Mutating a nanobody against a bacterial receiver domain

The target is a bacterial protein containing a response regulator receiver domain. Its site spans two helices and the neighbouring loops, where leucines and alanines form a hydrophobic patch with a charged rim.

Target sequence: MANKLPLIAVVDDEEAICRALKRLIVASHLDVATFPSGQAFLDSLQATRPDCLVLDLHMPGLSGLDVLRALTDAGQRIPAIIITGRDEPASRALCLAAGALAYLPKPLDQAKLLRTIGEAVSDVSGHVE

Starting nanobody sequence: EVQLLESGGGEVQPGGSLRLSCAASGFSLRYYFMSWYRQAPGKQREWVSIISDRGKTVYAESVKGRFTISRDNAKNTLYLQMSSLRAEDTAVYYCARTDILSGYESDSPYRTYWGQGTLVTVKP

Predicted complex (target, then binder):
């Protein structure tokens, strides 16, 4: 039986971040699709549903919180890992309450990100952070 | 005009319980993310618990299983039931309302409104 690789969506308006994360994720034997905006990602759901979402919090247009709320409103249960360059007192709590699986400040610890992705795609109960 | 007034703080023995209240005025709290934070002497304010506008609750690891956040929409009041209290729970506890802001509206994805705080002291 051929198994498909888990598909990871990366949503970040910084092209360099998308490129770096794509390289990391592919090197770990996972499929990846990158999106430069929250709207581009939400539009893609008509055709493809990822197994895990890596989602930047601070983006122009739709923020990471906007995307989380849109997924919740649509009944989509995609595990989401929030990443952020601005770690402020309310950010973590809000993201978790809005449905995020985990919250990881930038600069990203590559090993922690990959572990968190691995737990998300294995459908293990509970929160990784 | 947004106002948050905490009450219910006091002194308690280790292992004891307290119920904090936060009376909200100027808005209907059921439409907002509402949270509790705390600040111990000499430390930065830290998040304790949050309840979403849809009723999802999340807790900081240090209080999970001991604290319960809840709200009564009819009384426009947020609660924090604290049990199995420890010395490290001694802090000023703050009620907070947090608005999620669109990136089309603001550079920040959220804005937070703070209450005045209520002191909880856990004695030996």
């Amino acid at each position: 039986m051929a198994n498909k690789l888990p598909l990871i969506a990366v949503v970040d308006d910084e092209e360099a971040i998308c490129r770096a994360l794509k390289r990391l994720i592919v090197a770990s034997h996972l499929d990846v699709a990158t999106f430069p905006s929250g709207q581009a990602f939400l539009d893609s759901l008509q055709a493809t549903r990822p197994d895990c979402l890596v989602l930047d919090l601070h983006m122009p247009g739709l923020s990471g919180l906007d995307v989380l709320r849109a997924l919740t409103d649509a009944g989509q249960r995609i595990p989401a890992i929030i990443i952020t360059g601005r770690d402020e007192p309310a950010s973590r709590a809000l993201c978790l309450a809005a449905g995020a699986l985990a919250y990881l400040p930038k600069p990203l610890d590559q090993a922690k990100l990959l572990r968190t992705i691995g737990e998300a795609v294995s459908d293990v109960s509970g929160h990784v952070e | 005009e947004v106002q948050l007034l905490e009450s219910g703080g006091g002194e308690v023995q280790p292992g004891g319980s307290l119920r904090l209240s936060c009376a909200a005025s100027g808005f209907s709290l059921r439409y907002y993310f509402m949270s509790w934070y705390r600040q111990a002497p000499g430390k930065q304010r830290e998040w304790v618990s949050i309840i979403s506008d849809r009723g999802k609750t999340v807790y900081a690891e240090s209080v999970k299983g001991r604290f319960t956040i809840s709200r009564d929409n009819a009384k426009n009041t947020l609660y924090l039931q604290m049990s199995s209290l420890r010395a490290e729970d001694t802090a000023v506890y703050y009620c907070a309302r947090t608005d999620i802001l669109s990136g089309y509206e603001s550079d920040s994805p959220y804005r937070t409104y703070w209450g005045q705080g209520t002191l909880v002291t856990v004695k030996p």

Numbering is sequential along each chain and follows no antibody scheme. All structures and changes in binding are computed, and none has been confirmed by measurement.

At the outset, the binder's Phe33 in CDR1, framework Trp47, and Ile50, Ser52 and Val58 in CDR2 cover the target helix from Ala93 to Ala98. Binder Asp53 and Arg54 form salt bridges with target Arg69 and Asp73, respectively, while CDR3 reaches across both helices to the target loops bearing Gly61 and Arg86.

The first step changes binder phenylalanine 33 to proline and tyrosine 110 to serine, and predicted affinity falls sharply. Both rings originally lie against target Leu94, and the tyrosine also hydrogen-bonds to target Glu88 and Ser91. The mutant cannot be placed reliably. Lost aromatic packing is a plausible cause, though the two effects cannot be separated.

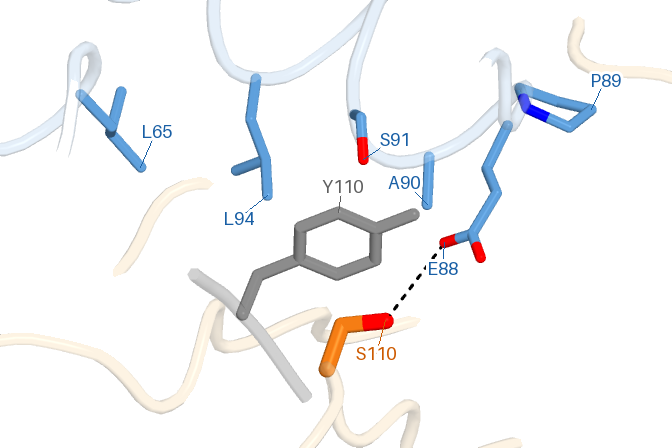
Binder tyrosine 110 (gray) to serine (orange), with target residues including Glu88, Ser91 and Leu94 in blue. Only one of the repeated predictions is pictured each time, with dashes for its possible hydrogen bonds; the discussion ignores those that don't recur across predictions.

Introducing isoleucine 100 to phenylalanine and proline 109 to isoleucine into the starting binder raises its predicted affinity. Position 100 keeps target Leu65 and Arg69 and adds Leu94; position 109 keeps target Leu57, His58 and Leu65 and adds Ser63. The fuller packing seems to outweigh a lost hydrogen bond between binder Tyr110 and target Ser91. Both mutations are carried forward.

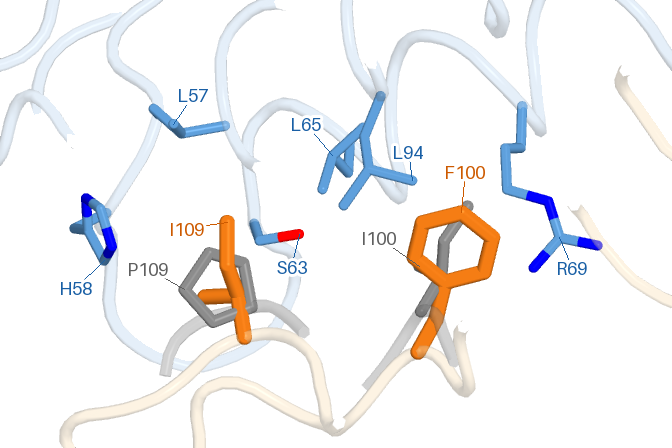
Isoleucine 100 to phenylalanine and proline 109 to isoleucine, near target Leu57, Ser63, Leu65 and Leu94.

Compared with the best design so far, the binder carrying isoleucine 50 to leucine and aspartate 107 to glutamate shows a large loss of predicted affinity. The glutamate gains a salt bridge to target Arg86, but the leucine misses target Ala97, and binder Tyr110 now rests on target Glu88 without a hydrogen bond. Apparently the new charge pair cannot make up for these losses.

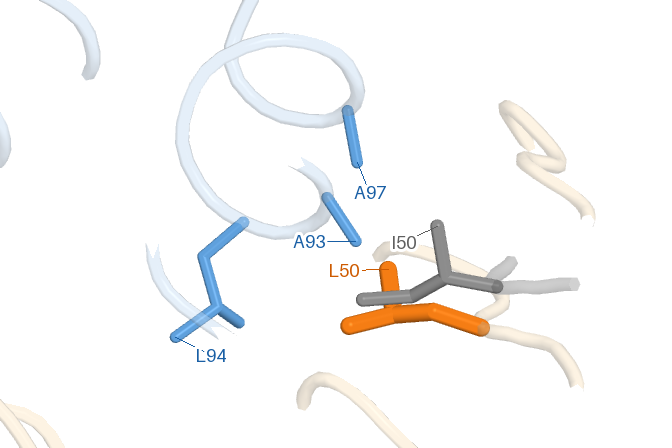
Isoleucine 50 to leucine, beside target Ala93, Leu94 and Ala97.

The next step takes serine 52 to threonine and glycine 103 to leucine, and modelled affinity drops steeply. The serine sits against target Ala97, and the glycine makes a backbone-to-backbone hydrogen bond with target Gly61. Either spot may lack room for added bulk, but there is no trustworthy mutant complex to inspect.

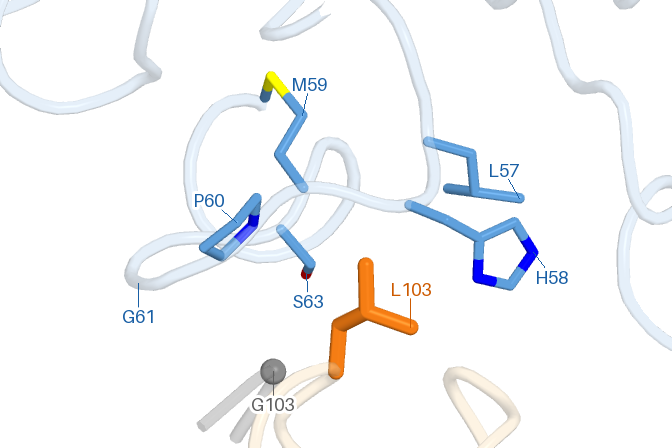
Glycine 103 to leucine, beside target His58, Pro60 and Gly61.

Mutating valine 58 to tryptophan and threonine 98 to asparagine greatly lowers predicted affinity. The valine touches target Leu96 and Ala97, and the threonine target Leu94; with both replaced, the binding geometry is uncertain. An oversized ring or a polar amide against leucine could each be responsible.

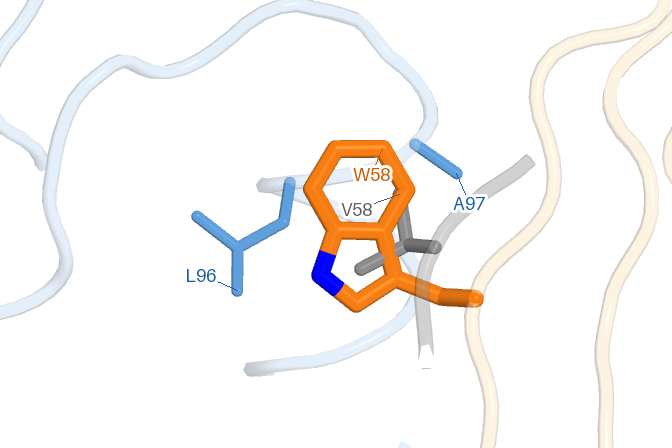
Valine 58 to tryptophan, with target Leu96 and Ala97.

Against the best design so far, the binder with lysine 56 to histidine and tyrosine 110 to tryptophan is predicted to bind far more weakly. Beforehand, the lysine lies on target Ala97, while the tyrosine fits against target Ala90, Ser91 and Leu94 and bonds to Glu88. No convincing arrangement emerges afterwards. Tryptophan may fit poorly, although the histidine could share the blame.

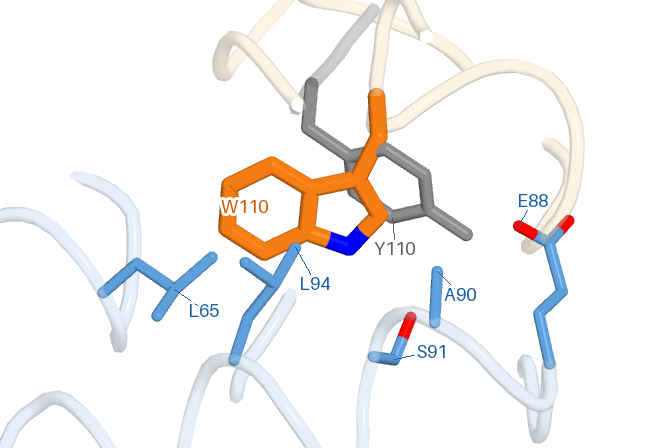
Tyrosine 110 to tryptophan, laid onto the earlier design's pose near target Glu88, Ala90 and Leu94.

When the only mutation is valine 58 to phenylalanine, computed affinity falls. The ring still meets target Leu96 and Ala97 but finds no new partner, and binder Tyr110 loses its hydrogen bond to target Glu88. Together with the tryptophan tried here, this suggests that position 58 prefers a compact side chain.

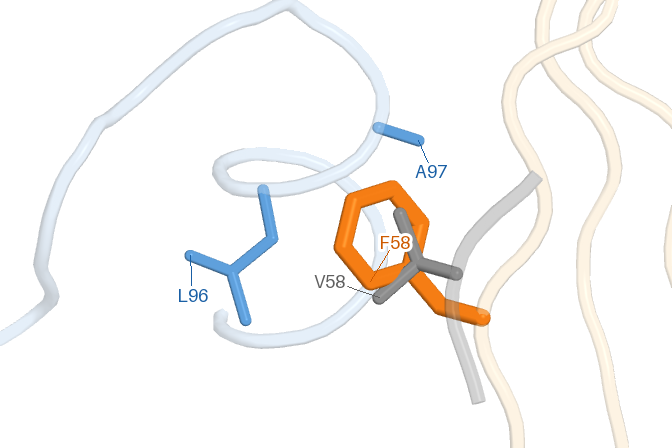
Valine 58 to phenylalanine, with target Leu96 and Ala97.

Introducing tyrosine 110 to aspartate lowers predicted affinity drastically. The binder loses a ring that covers target Ala90, Ser91 and Leu94, and no longer settles into a well-defined position. A carboxylate near target Glu88 may add repulsion to the lost packing.

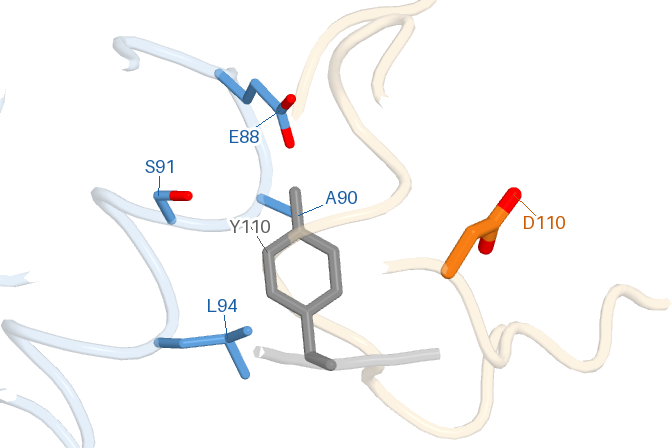
Tyrosine 110 to aspartate, overlaid on the earlier design's pose near target Glu88, Ser91 and Leu94.

Relative to the best design so far, lysine 56 to arginine brings essentially no change in expected affinity. Arginine keeps target Ala97, reaches Gly99 and hydrogen-bonds to the backbone of target Leu96. The contacts do not explain why this earns nothing, and the lysine stays.

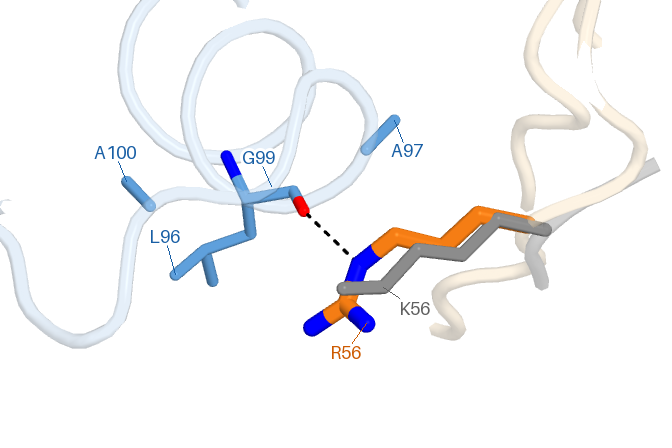
Lysine 56 to arginine, near target Leu96, Ala97 and Gly99.

The binder is next modified by phenylalanine 33 to histidine, and its predicted affinity falls a long way. Phenylalanine lies on target Leu94, Ala97 and Ala98, whereas the histidine variant has no dependable placement. This nonpolar surface probably offers a polar ring little in return for shedding its water.

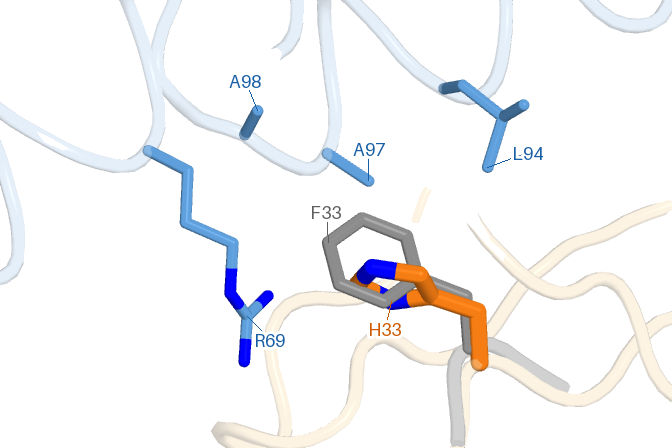
Phenylalanine 33 to histidine, with target Arg69, Leu94, Ala97 and Ala98.

Combining tyrosine 104 to proline with tyrosine 110 to threonine reduces modelled affinity. Position 104 goes from resting on target Gly61 to grazing it. The threonine hardly reaches target Glu88, Ala90, Ser91 or Leu94, so thinner contact at both positions is the likely explanation.

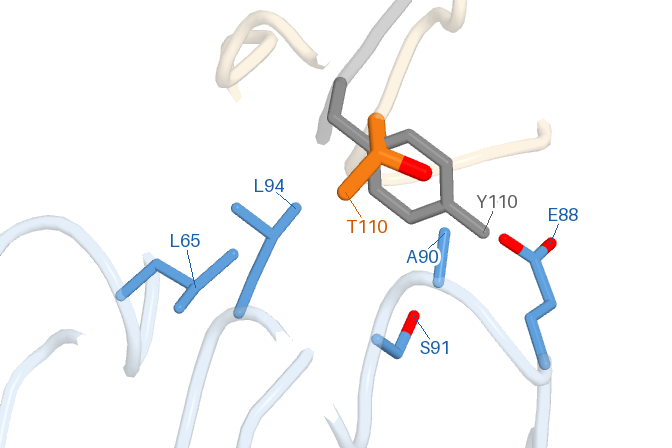
Tyrosine 110 to threonine, near target Glu88, Ala90 and Leu94.

Compared with the best design so far, the binder carrying phenylalanine 100 to leucine has about the same predicted affinity. Leucine holds target Arg69 and Leu94 but gives up Leu65, and nearby contacts reshuffle with both gains and losses. An aromatic ring seems dispensable here, though the phenylalanine is retained.

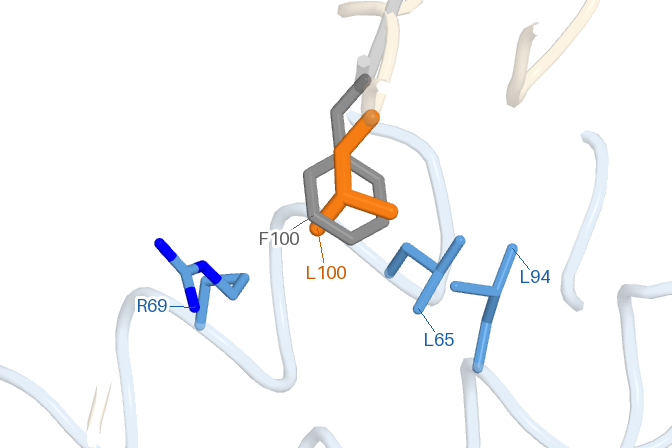
Phenylalanine 100 to leucine, among target Leu65, Arg69 and Leu94.

Another step changes phenylalanine 100 to valine and isoleucine 109 to threonine, and computed affinity drops heavily. The valine keeps only target Leu65, and the threonine only target His58. These shorter side chains presumably leave the hydrophobic surface underfilled, although their individual shares are unknown.

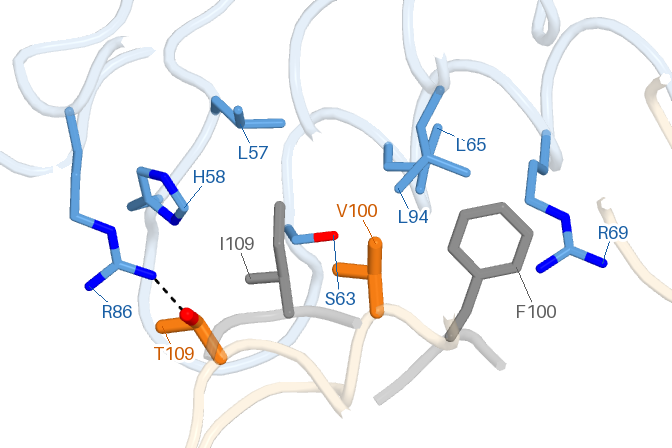
Phenylalanine 100 to valine and isoleucine 109 to threonine, near target Leu57, His58, Leu65 and Leu94.

Introducing tyrosine 110 to lysine strongly lowers predicted affinity. One might expect lysine to pair with target Glu88, but it makes no lasting contact at all. Neighbouring CDR3 residues also lose contacts with target Leu57, Gly61 and Arg86, suggesting that the tyrosine helps seat the whole loop.

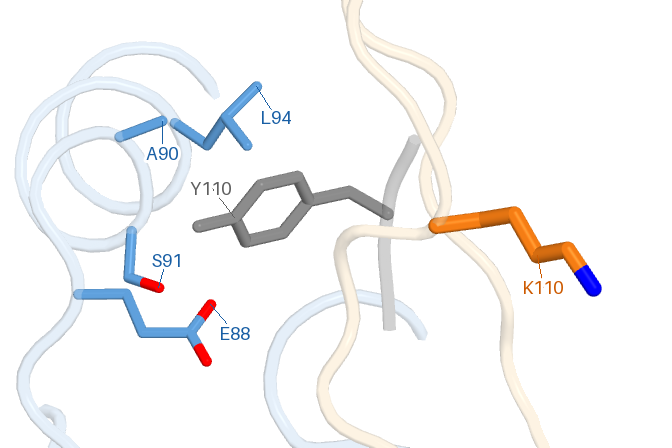
Tyrosine 110 to lysine, with target Glu88, Ala90, Ser91 and Leu94.

Set against the best design so far, the binder carrying serine 102 to threonine shows a gain in predicted affinity. Serine merely brushes target Gly61, whereas threonine leans on target Asp66 and hydrogen-bonds to it. Its branched side chain may hold the hydroxyl in a more useful orientation. This mutation is kept.

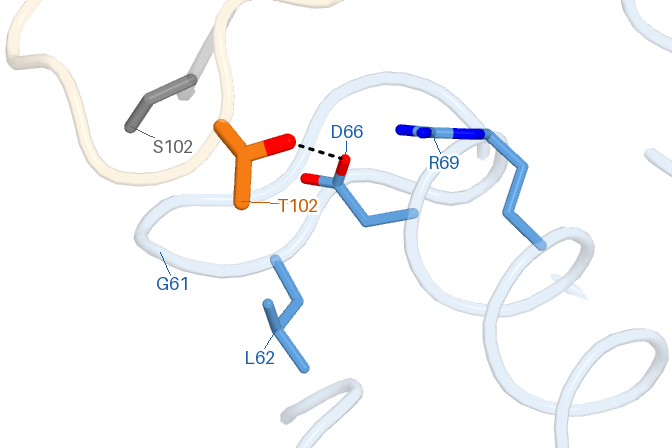
Serine 102 to threonine, near target Gly61, Leu62 and Asp66.

With aspartate 107 changed to proline, modelled affinity holds steady. Both residues make a backbone hydrogen bond to target Arg86, which may be why the carboxylate is expendable. The design keeps its aspartate.

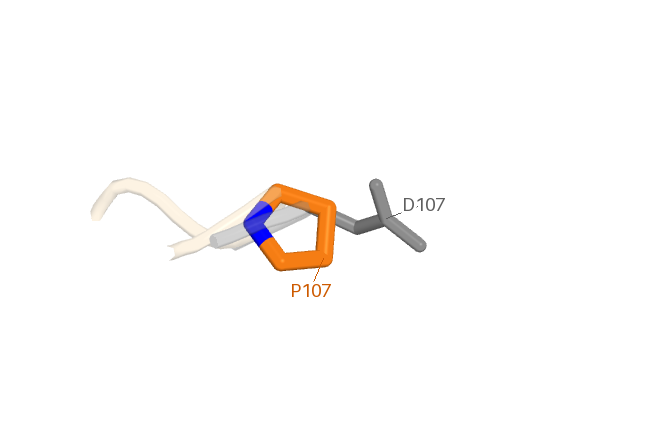
Aspartate 107 to proline, with no target residue near enough to be drawn.

Introducing serine 108 to asparagine and threonine 112 to leucine raises predicted affinity. Neither original residue contacts the target consistently. The asparagine now hydrogen-bonds to target Arg86 and the leucine just reaches target Ala90, while binder Tyr110 moves its hydrogen bond from target Glu88 to the Ala90 backbone. The longer amide plausibly suits the arginine, but neither mutation is tested alone. Both are carried forward.

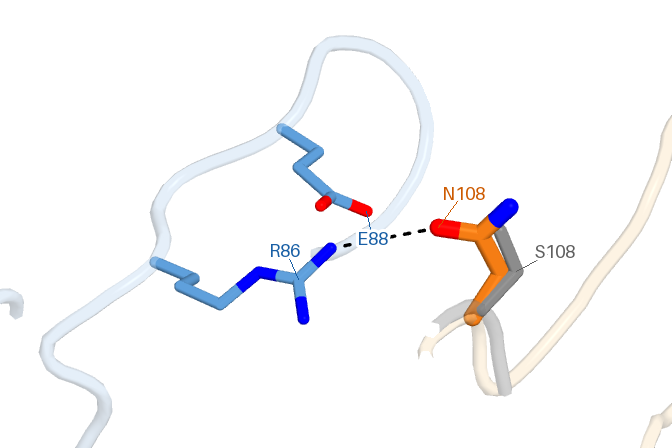
Serine 108 to asparagine, with target Arg86 and Glu88.

Compared with the best design so far, the binder with tyrosine 104 to methionine and isoleucine 109 to glycine loses predicted affinity. Position 104 leaves target Pro60 and Gly61, and position 109 leaves target Leu57, His58, Ser63 and Leu65. Binder Gly103 and Tyr110 also lose their hydrogen bonds. New links from binder Asp107 to target His58 and Arg86 apparently cannot compensate, and the pair is dropped.

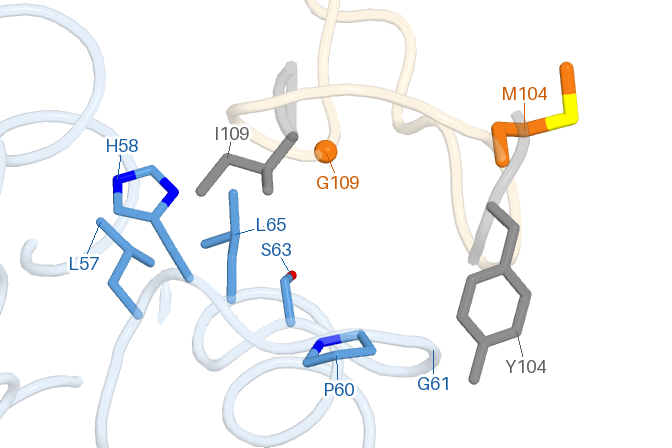
Tyrosine 104 to methionine and isoleucine 109 to glycine, near target Leu57, His58, Pro60 and Gly61.

The best design overall carries isoleucine 100 to phenylalanine, serine 102 to threonine, serine 108 to asparagine, proline 109 to isoleucine and threonine 112 to leucine. It is predicted to bind far better than the start, with a confidently modelled interface.

Final sequence: EVQLLESGGGEVQPGGSLRLSCAASGFSLRYYFMSWYRQAPGKQREWVSIISDRGKTVYAESVKGRFTISRDNAKNTLYLQMSSLRAEDTAVYYCARTDFLTGYESDNIYRLYWGQGTLVTVKP

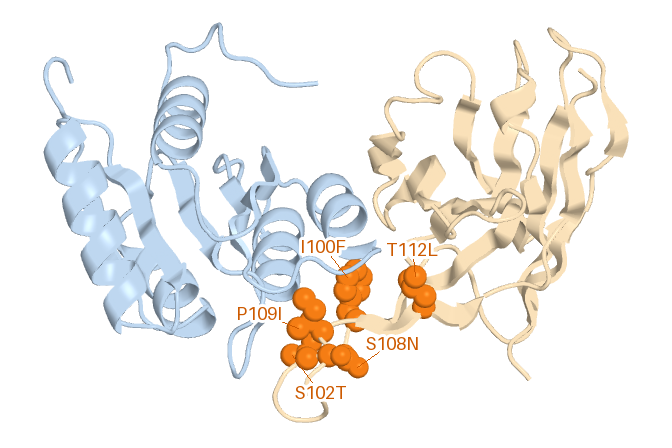
The final complex, with the target pale blue, the binder pale orange and the side chains that differ from the start as orange spheres.

The predictions favor a binder that covers the patch around target Leu65, Leu94 and Ala97 with well-fitted hydrophobic side chains. The clearest requirements are binder Phe33 and Tyr110, where even single replacements are very costly. Position 100 appears to want a sizeable hydrophobe, either phenylalanine or leucine, with isoleucine at 109 and a compact valine at 58. Paired mutations also argue, less firmly, for keeping binder Ile50, Ser52, Thr98, Gly103 and Tyr104.

At the rim, the predictions favor neutral hydrogen-bonding groups, with binder Thr102 facing target Asp66 and, less certainly, binder Asn108 facing target Arg86. They advise against putting small or polar residues in place of the central hydrophobes, adding an aromatic ring at binder position 58, or relying on a new salt bridge to pay for lost packing.